# Nanobody replacements against a YdhG-like domain-containing protein

Target, a YdhG-like domain-containing protein from Micrococcales: MTHGEQDVDEWLDLQTHDLIDGARAVRAAILRTVPDATESVKWQAPNFALDDDFATFSMRRPGTLQVILHTGAKPKPELPAIQVDDVGGRLKWASHNRAIVTFTSNQDVVESLPQFEKTVGAWVKSL

Starting nanobody, numbered sequentially like the target: EVQLVESGGGLVQAGGSLRLFCAASGFLSARDFFAWLRQAPGKRREWVALIADEDTAIYADSVKDRFTISRDNAKNTVSLQMNSLKPEDTAIYFCARQGAGGGDLWGQGTQVTVSS

In silico complex, binder last:
């Protein structure tokens, strides 16, 4: 098993999702941006963690890939203050500590990777 | 200092094949992403393919199943196999390195011309 990615490669190999190649590229981008992250399959999707979970894919709808950025599931007396620039309006905020990035094509993934990496980096730096 | 040099372009009949090469003249990180882009006359440069590692490649819809991007980290090369070429594939093809914090490097480009 590779570092912290138990079953993620196998899970991805079983998917027939329209954006599976985009999902693999986004996974690669997260791992190179956060090299200490561990990965796992949670909620039937790739999931990424440091001390707690911070990013989870959603691939339930065909033709879309979502990455949910969050502050994890462990009880916390106060949630981290997330400080990220939302240049371009890519983030859909569900709460102060939960934001969704949506990709609708492989082209969208590739064009958005540089900004996505900056957002992930700033997200984890806030944790 | 890293420089990228493309080669392998030329004139080919529709339906034919070409293989482009991109050679790097300096140190490359295994974490670098590489891409091929192209620019047809009068058009904006567009992405063609990206390779994140030997097992992670992604393609523009217009070239998927016809083009294959590969990398050889030991030789510091990236290649693009282009099959079933069409006149609309005519363009200058550029190799690019996408570094983890930005900071792209570009080659000079190589011309591919597909005649009908």
């Amino acid at each position: 098993m590779t570092h912290g990615e138990q079953d993620v490669d196998e899970w991805l190999d079983l998917q027939t999702h329209d954006l599976i190649d985009g999902a693999r590229a986004v996974r690669a981008a997260i791992l190179r941006t956060v090299p200490d992250a561990t990965e796992s399959v949670k909620w039937q999707a790739p999931n990424f963690a440091l001390d707690d979970d911070f990013a989870t894919f959603s691939m339930r709808r065909p033709g879309t890939l979502q990455v949910i950025l969050h502050t994890g599931a462990k009880p916390k007396p106060e949630l981290p203050a997330i400080q990220v620039d939302d240049v371009g309006g890519r983030l859909k905020w569900a709460s102060h500590n939960r934001a969704i990035v949506t990709f609708t094509s492989n082209q969208d993934v590739v064009e958005s990777l540089p900004q996505f990496e900056k957002t992930v980096g700033a997200w984890v730096k806030s944790l | 200092e890293v420089q990228l040099v493309e080669s392998g372009g030329g004139l080919v009949q529709a339906g034919g094949s070409l293989r482009l090469f991109c050679a790097a003249s300096g140190f490359l990180s295994a974490r670098d992403f590489f891409a091929w882009l192209r620019q047809a006359p009068g058009k904006r440069r567009e992405w063609v393919a990206l390779i994140a590692d030997e097992d992670t490649a992604i393609y523009a819809d217009s070239v998927k199943d016809r083009f294959t991007i590969s990398r050889d980290n030991a030789k510091n090369t990236v290649s693009l196999q282009m099959n079933s070429l069409k006149p609309e594939d005519t363009a200058i093809y550029f190799c690019a390195r996408q570094g983890a914090g930005g900071g792209d490097l570009w080659g000079q480009g190589t011309q591919v011309t597909v005649s009908s």

All structures and binding outcomes here were computed, and none was measured in an experiment.

## Ala52 to Val, Gln98 to Tyr

Replacing these CDR2 and CDR3 residues left predicted binding about level, so the starting design remained the parent. Val52 reached target Ala25 and Ala28, where alanine had only grazed Ala28. Tyr98 merely kept glutamine's backbone hydrogen bond to target Arg32. Framework Lys64 lost its salt bridge to target Asp21, possibly offsetting the added packing.

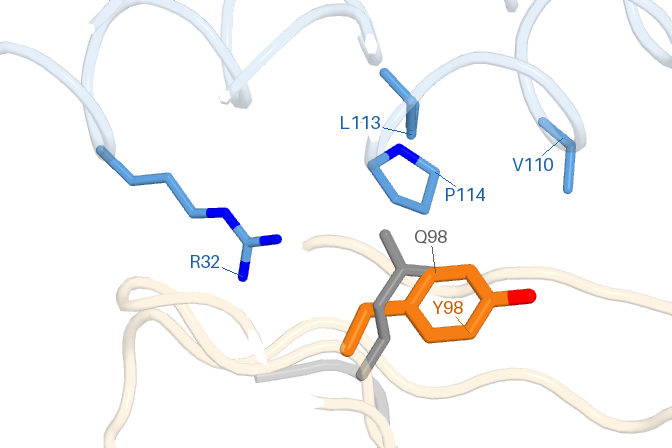
Gln98 to Tyr near target Arg32, Val110, Leu113 and Pro114, with the old side chain gray, the new orange and target residues blue. The close-ups each come from a single predicted structure, whose polar contacts are dashed; the text goes by what most predictions agree on, which may be fewer bonds.

## Ala100 to Val, Asp104 to Val

This CDR3 pair was predicted to boost binding, and the candidate became the parent. Val100 lay against target Arg32, as alanine had, and neither residue at 104 made steady contact. Neighboring Gly99 gained a backbone hydrogen bond to Arg32, suggesting a better-seated loop.

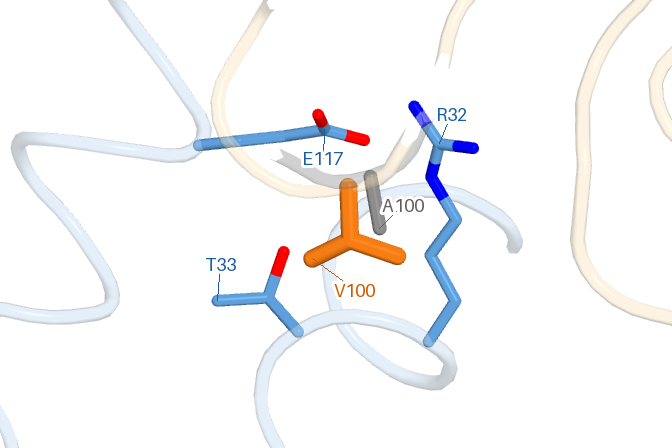
Ala100 to Val near target Arg32, Thr33 and Glu117.

## Ile58 to Asn, Gln98 to Tyr, Val100 to Tyr, Gly101 to Leu

The candidate underperformed badly in silico and was dropped. No reliable pose emerged, leaving the cause uncertain. In the parent, CDR2's Ile58 had covered target Asp21, Asn106 and Val110. Polar asparagine may have suited that patch poorly, or three larger residues may have crowded CDR3.

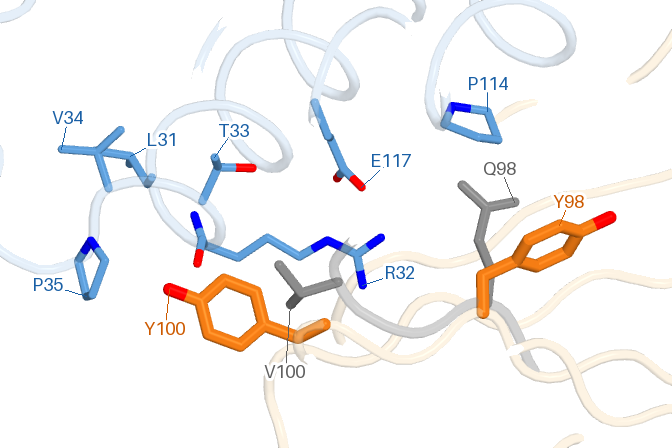
Gln98 to Tyr and Val100 to Tyr, overlaid on the parent's pose, near target Arg32, Pro35, Pro114 and Glu117.

## Ala57 to Gly, Gly101 to Arg

With these replacements, the nanobody was expected to be a much weaker binder, and the parent stayed. Position 57 in CDR2 still only brushed target Asp21, while Arg101 made a backbone hydrogen bond to target Glu117, which glycine had scarcely reached. The contacts did not explain the decline.

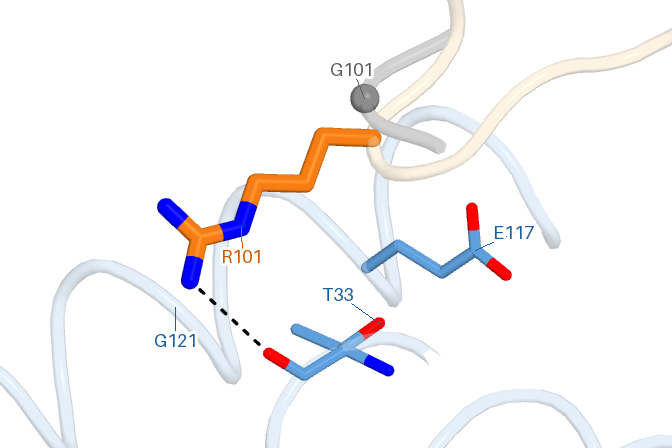
Gly101 to Arg near target Thr33, Glu117 and Gly121.

## Ala52 to Val, Gln98 to Tyr, on the Val100 and Val104 parent

This time the pair proved superior by the score and was carried forward. Val52 again met target Ala25 and Ala28. Where glutamine had touched target Pro114, Tyr98 spread across Val110, Leu113 and Pro114 and hydrogen-bonded to the Val110 backbone, keeping its own backbone bond to Arg32. Binder Val104 also reached Pro114.

Tyrosine suited this patch, offering a ring for the nonpolar side chains and a hydroxyl for the backbone. Since the same pair had been neutral earlier, the CDR3 valines probably helped position it.

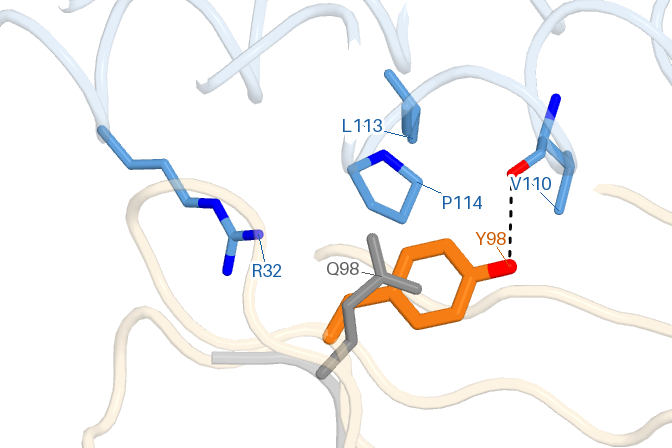
Gln98 to Tyr near target Arg32, Val110, Leu113 and Pro114.

## Phe33 to Trp, Tyr98 to Lys

These replacements were predicted to diminish binding sharply and were discarded. CDR1's Phe33 had nestled among target Ala28, Ala29, Arg32 and Leu113, whereas tryptophan made only glancing contacts, perhaps being too large. Lys98 retained just target Pro114, and binder Gly99 and Gly101 lost backbone hydrogen bonds to target Arg32 and Glu117, respectively.

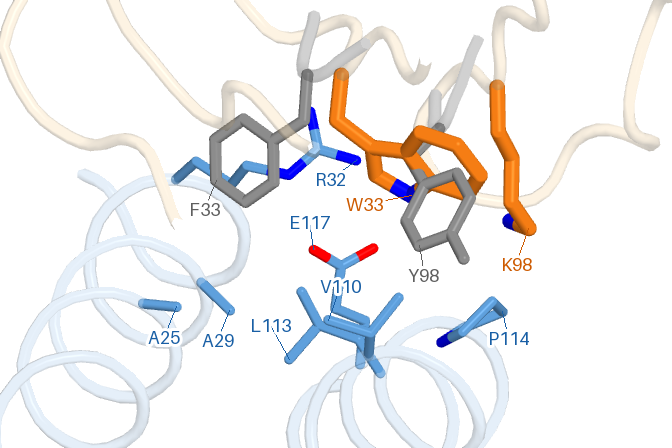
Phe33 to Trp and Tyr98 to Lys near target Ala29, Arg32, Val110, Leu113 and Pro114.

## Phe33 to Leu, Val52 to Ile, Tyr98 to Thr, Gly99 to Ser

The candidate was far inferior by the score, so the parent stood. The pose shifted, with Leu33 touching only target Arg32, and Thr98 and Ser99 making no lasting contact. Ile52 preserved valine's contacts, so the damage more likely came from removing both rings or altering Gly99.

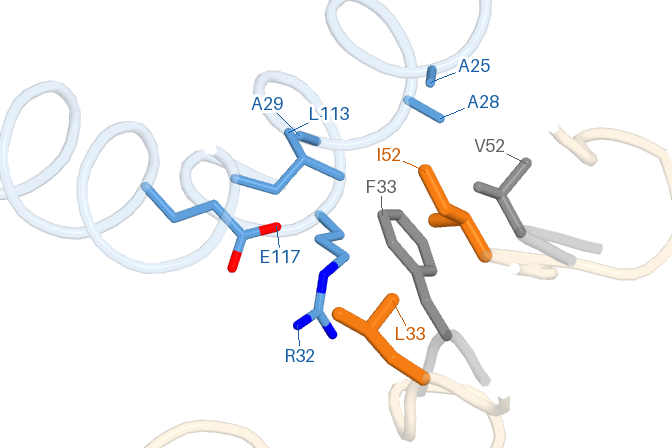
Phe33 to Leu and Val52 to Ile near target Ala25, Ala28, Ala29, Arg32 and Leu113.

## Gly101 to Gln, Val104 to Trp

Enlarging these CDR3 residues gave what was expected to be a weaker binder, which was set aside. Gln101 lost glycine's bond to target Glu117, and Trp104 only skimmed target Pro114. Binder Tyr98 traded its hydrogen bond to the target Val110 backbone for one to Glu117, suggesting a rearranged loop.

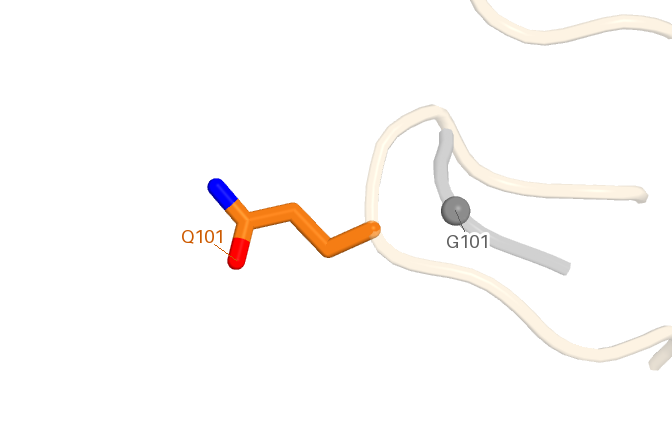
Gly101 to Gln, with the parent overlaid on the new pose and no target residue near enough to draw.

## Arg31 to Lys, Thr56 to Leu, Ile58 to Leu, Gly103 to Asp

The candidate outperformed the parent in silico and took its place. In CDR2, Leu56 lay against target Arg24, as threonine had, and Leu58 kept target Asp21 while exchanging Val110 for Ala25. CDR1's Lys31 retained the backbone bond to target Arg32 but lost arginine's second hydrogen bond. Asp103 made no steady contact, and Val52 lost target Ala28. The leucines may have covered the helix better, although no replacement was tested alone.

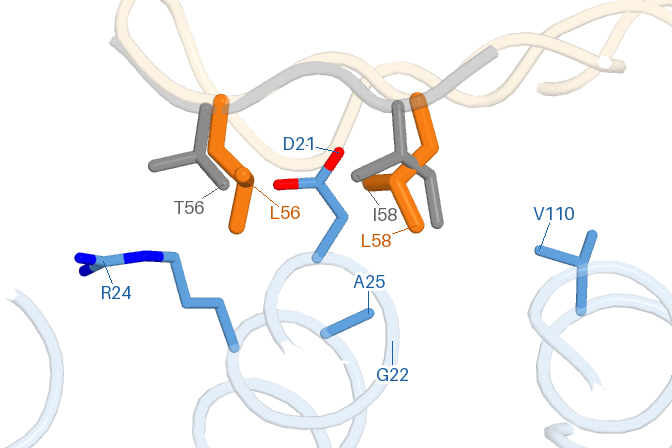
Ile58 to Leu and Thr56 to Leu near target Asp21, Arg24, Ala25 and Val110.

## Leu50 to Tyr, Gly102 to Thr

A steep fall in binding was predicted for this pair, and it was not kept. CDR2's Tyr50 added target Leu113 to leucine's contact with Val110, but binder Tyr98 lost its hold on both, as though the rings competed for space. Thr102 lacked even glycine's faint contacts.

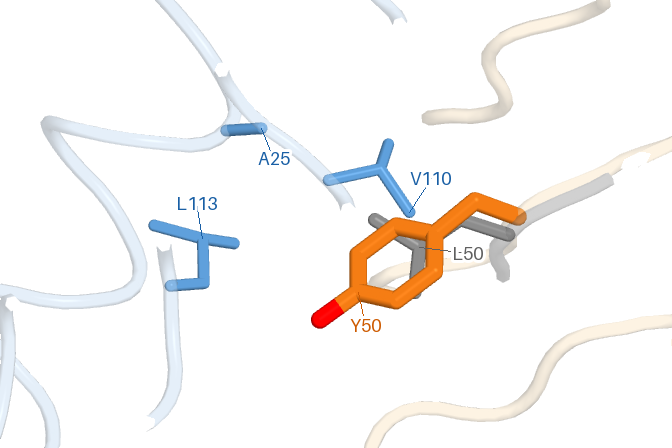
Leu50 to Tyr near target Ala25, Val110 and Leu113.

## Tyr98 to Glu, Gly101 to Val

This candidate underperformed by a wide margin in silico, leaving the parent unchanged. Glu98 kept target Arg32 and Pro114 but lost Val110 and Leu113, plausibly because a carboxylate was a poor match for nonpolar surface. Val101 gave up the bond to target Glu117.

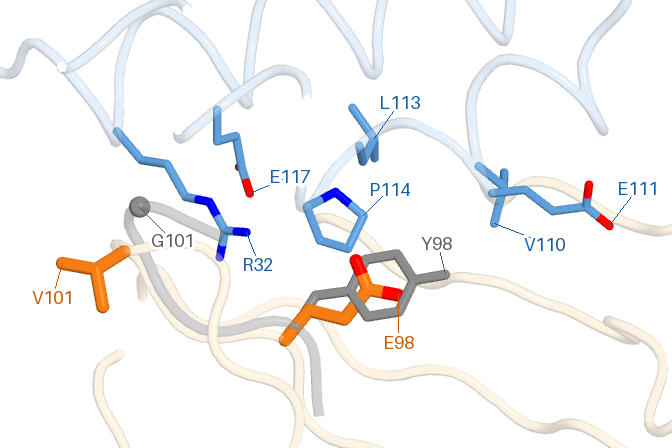
Tyr98 to Glu and Gly101 to Val near target Arg32, Val110, Leu113, Pro114 and Glu117.

## Phe33 to Tyr, Leu50 to Ile, Tyr98 to Trp, Gly101 to Leu

The result was expected to be a far weaker binder and was rejected. Tyr33 left target Ala28, Ala29 and Leu113 and hydrogen-bonded to Glu117. Ile50 and Leu101 made no steady contact, and Trp98 missed target Val110 and Leu113. Even chemically similar replacements apparently failed, in combination, to preserve the fit.

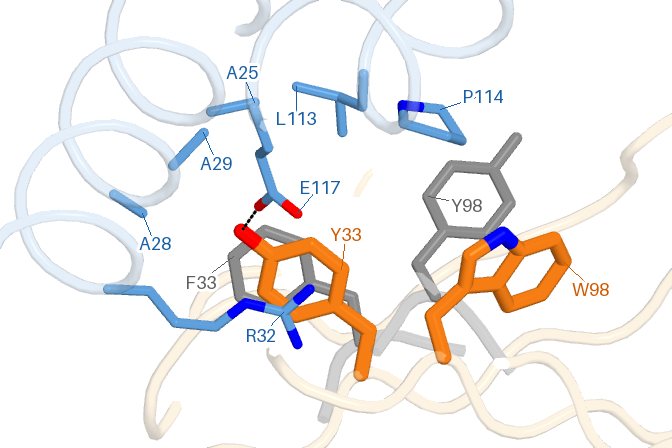
Phe33 to Tyr and Tyr98 to Trp near target Ala28, Ala29, Arg32, Leu113 and Glu117.

## Phe33 to Tyr, Leu56 to Phe

The candidate roughly tied by the score, and the parent was retained. Here Tyr33 stayed in phenylalanine's site and hydrogen-bonded to the backbones of target Ala28 and Ala29, so its earlier displacement probably reflected the accompanying replacements. Phe56 added target Asp21 and Ala25, but binder Val52 and Leu58 lost Ala25, apparently just redistributing contact.

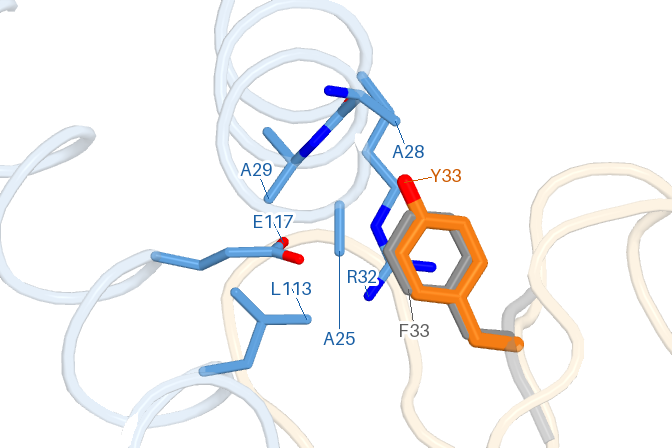
Phe33 to Tyr near target Ala28, Ala29, Arg32 and Leu113.

## Phe33 to Trp, Leu50 to Thr, Leu58 to Met, Gly102 to Ile

Together these were predicted to diminish binding greatly, and none was adopted. The complex could not be modelled with confidence. Oversized Trp33, or Thr50 offering less cover for target Val110, could have contributed, but the effects could not be separated.

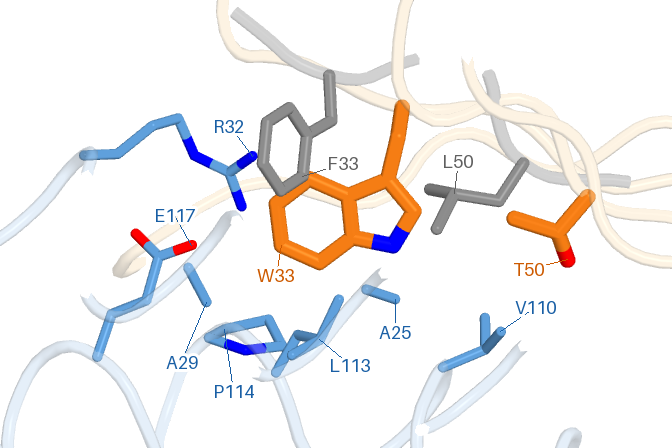
Phe33 to Trp and Leu50 to Thr near target Ala29, Arg32, Val110 and Leu113.

## Leu50 to Glu, Gly99 to Pro

This candidate was markedly inferior by the score and was discarded. Its pose was also unresolved. Glutamate would have put a charge beside target Val110, and proline, lacking a backbone NH, might have disrupted the bond Gly99 made to target Arg32.

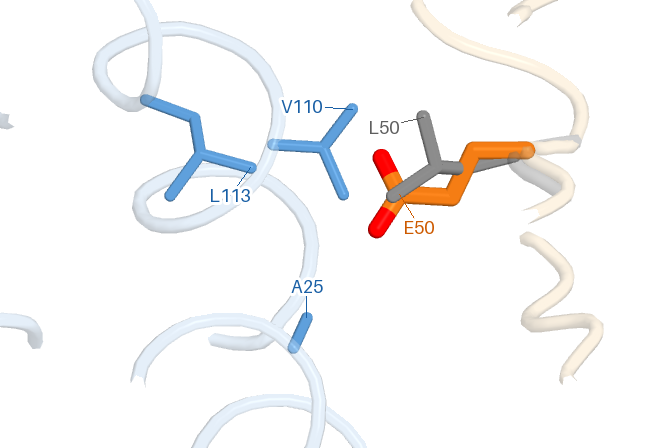
Leu50 to Glu, overlaid on the parent's pose, near target Ala25, Val110 and Leu113.

## The best design and what the target wants

The best design was the parent that introduced Lys31, Leu56, Leu58 and Asp103, having inherited Val52, Tyr98, Val100 and Val104. It far outperformed the starting nanobody in silico, with a confidently modelled interface.

Final sequence: EVQLVESGGGLVQAGGSLRLFCAASGFLSAKDFFAWLRQAPGKRREWVALIVDEDLALYADSVKDRFTISRDNAKNTVSLQMNSLKPEDTAIYFCARYGVGGDVLWGQGTQVTVSS

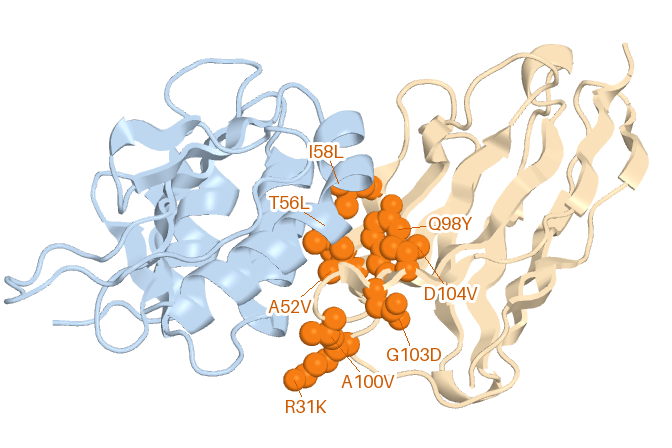
The final complex, with the target pale blue, the binder pale orange and side chains differing from the start as orange spheres.

The predictions favored two central rings on the binder: Phe33, or possibly tyrosine, against target Ala28, Ala29, Arg32 and Leu113, and Tyr98 across target Val110, Leu113 and Pro114. Around them, Leu50 and framework Trp47 covered target Val110, while aliphatic residues at 52, 56 and 58 lined target Asp21, Arg24 and Ala25. Valines at 100 and 104 met target Arg32 and Pro114. The binder's backbone bonded to Arg32 at 31, 98 and 99, and to target Glu117 at 101.

The predictions argued against tryptophan or leucine at 33, exchanging Leu50 or the seated Tyr98, and adding side chains at Gly99, Gly101 or Gly102. Every such candidate fared worse, although each carried several replacements, so the blame on any single position remained an inference.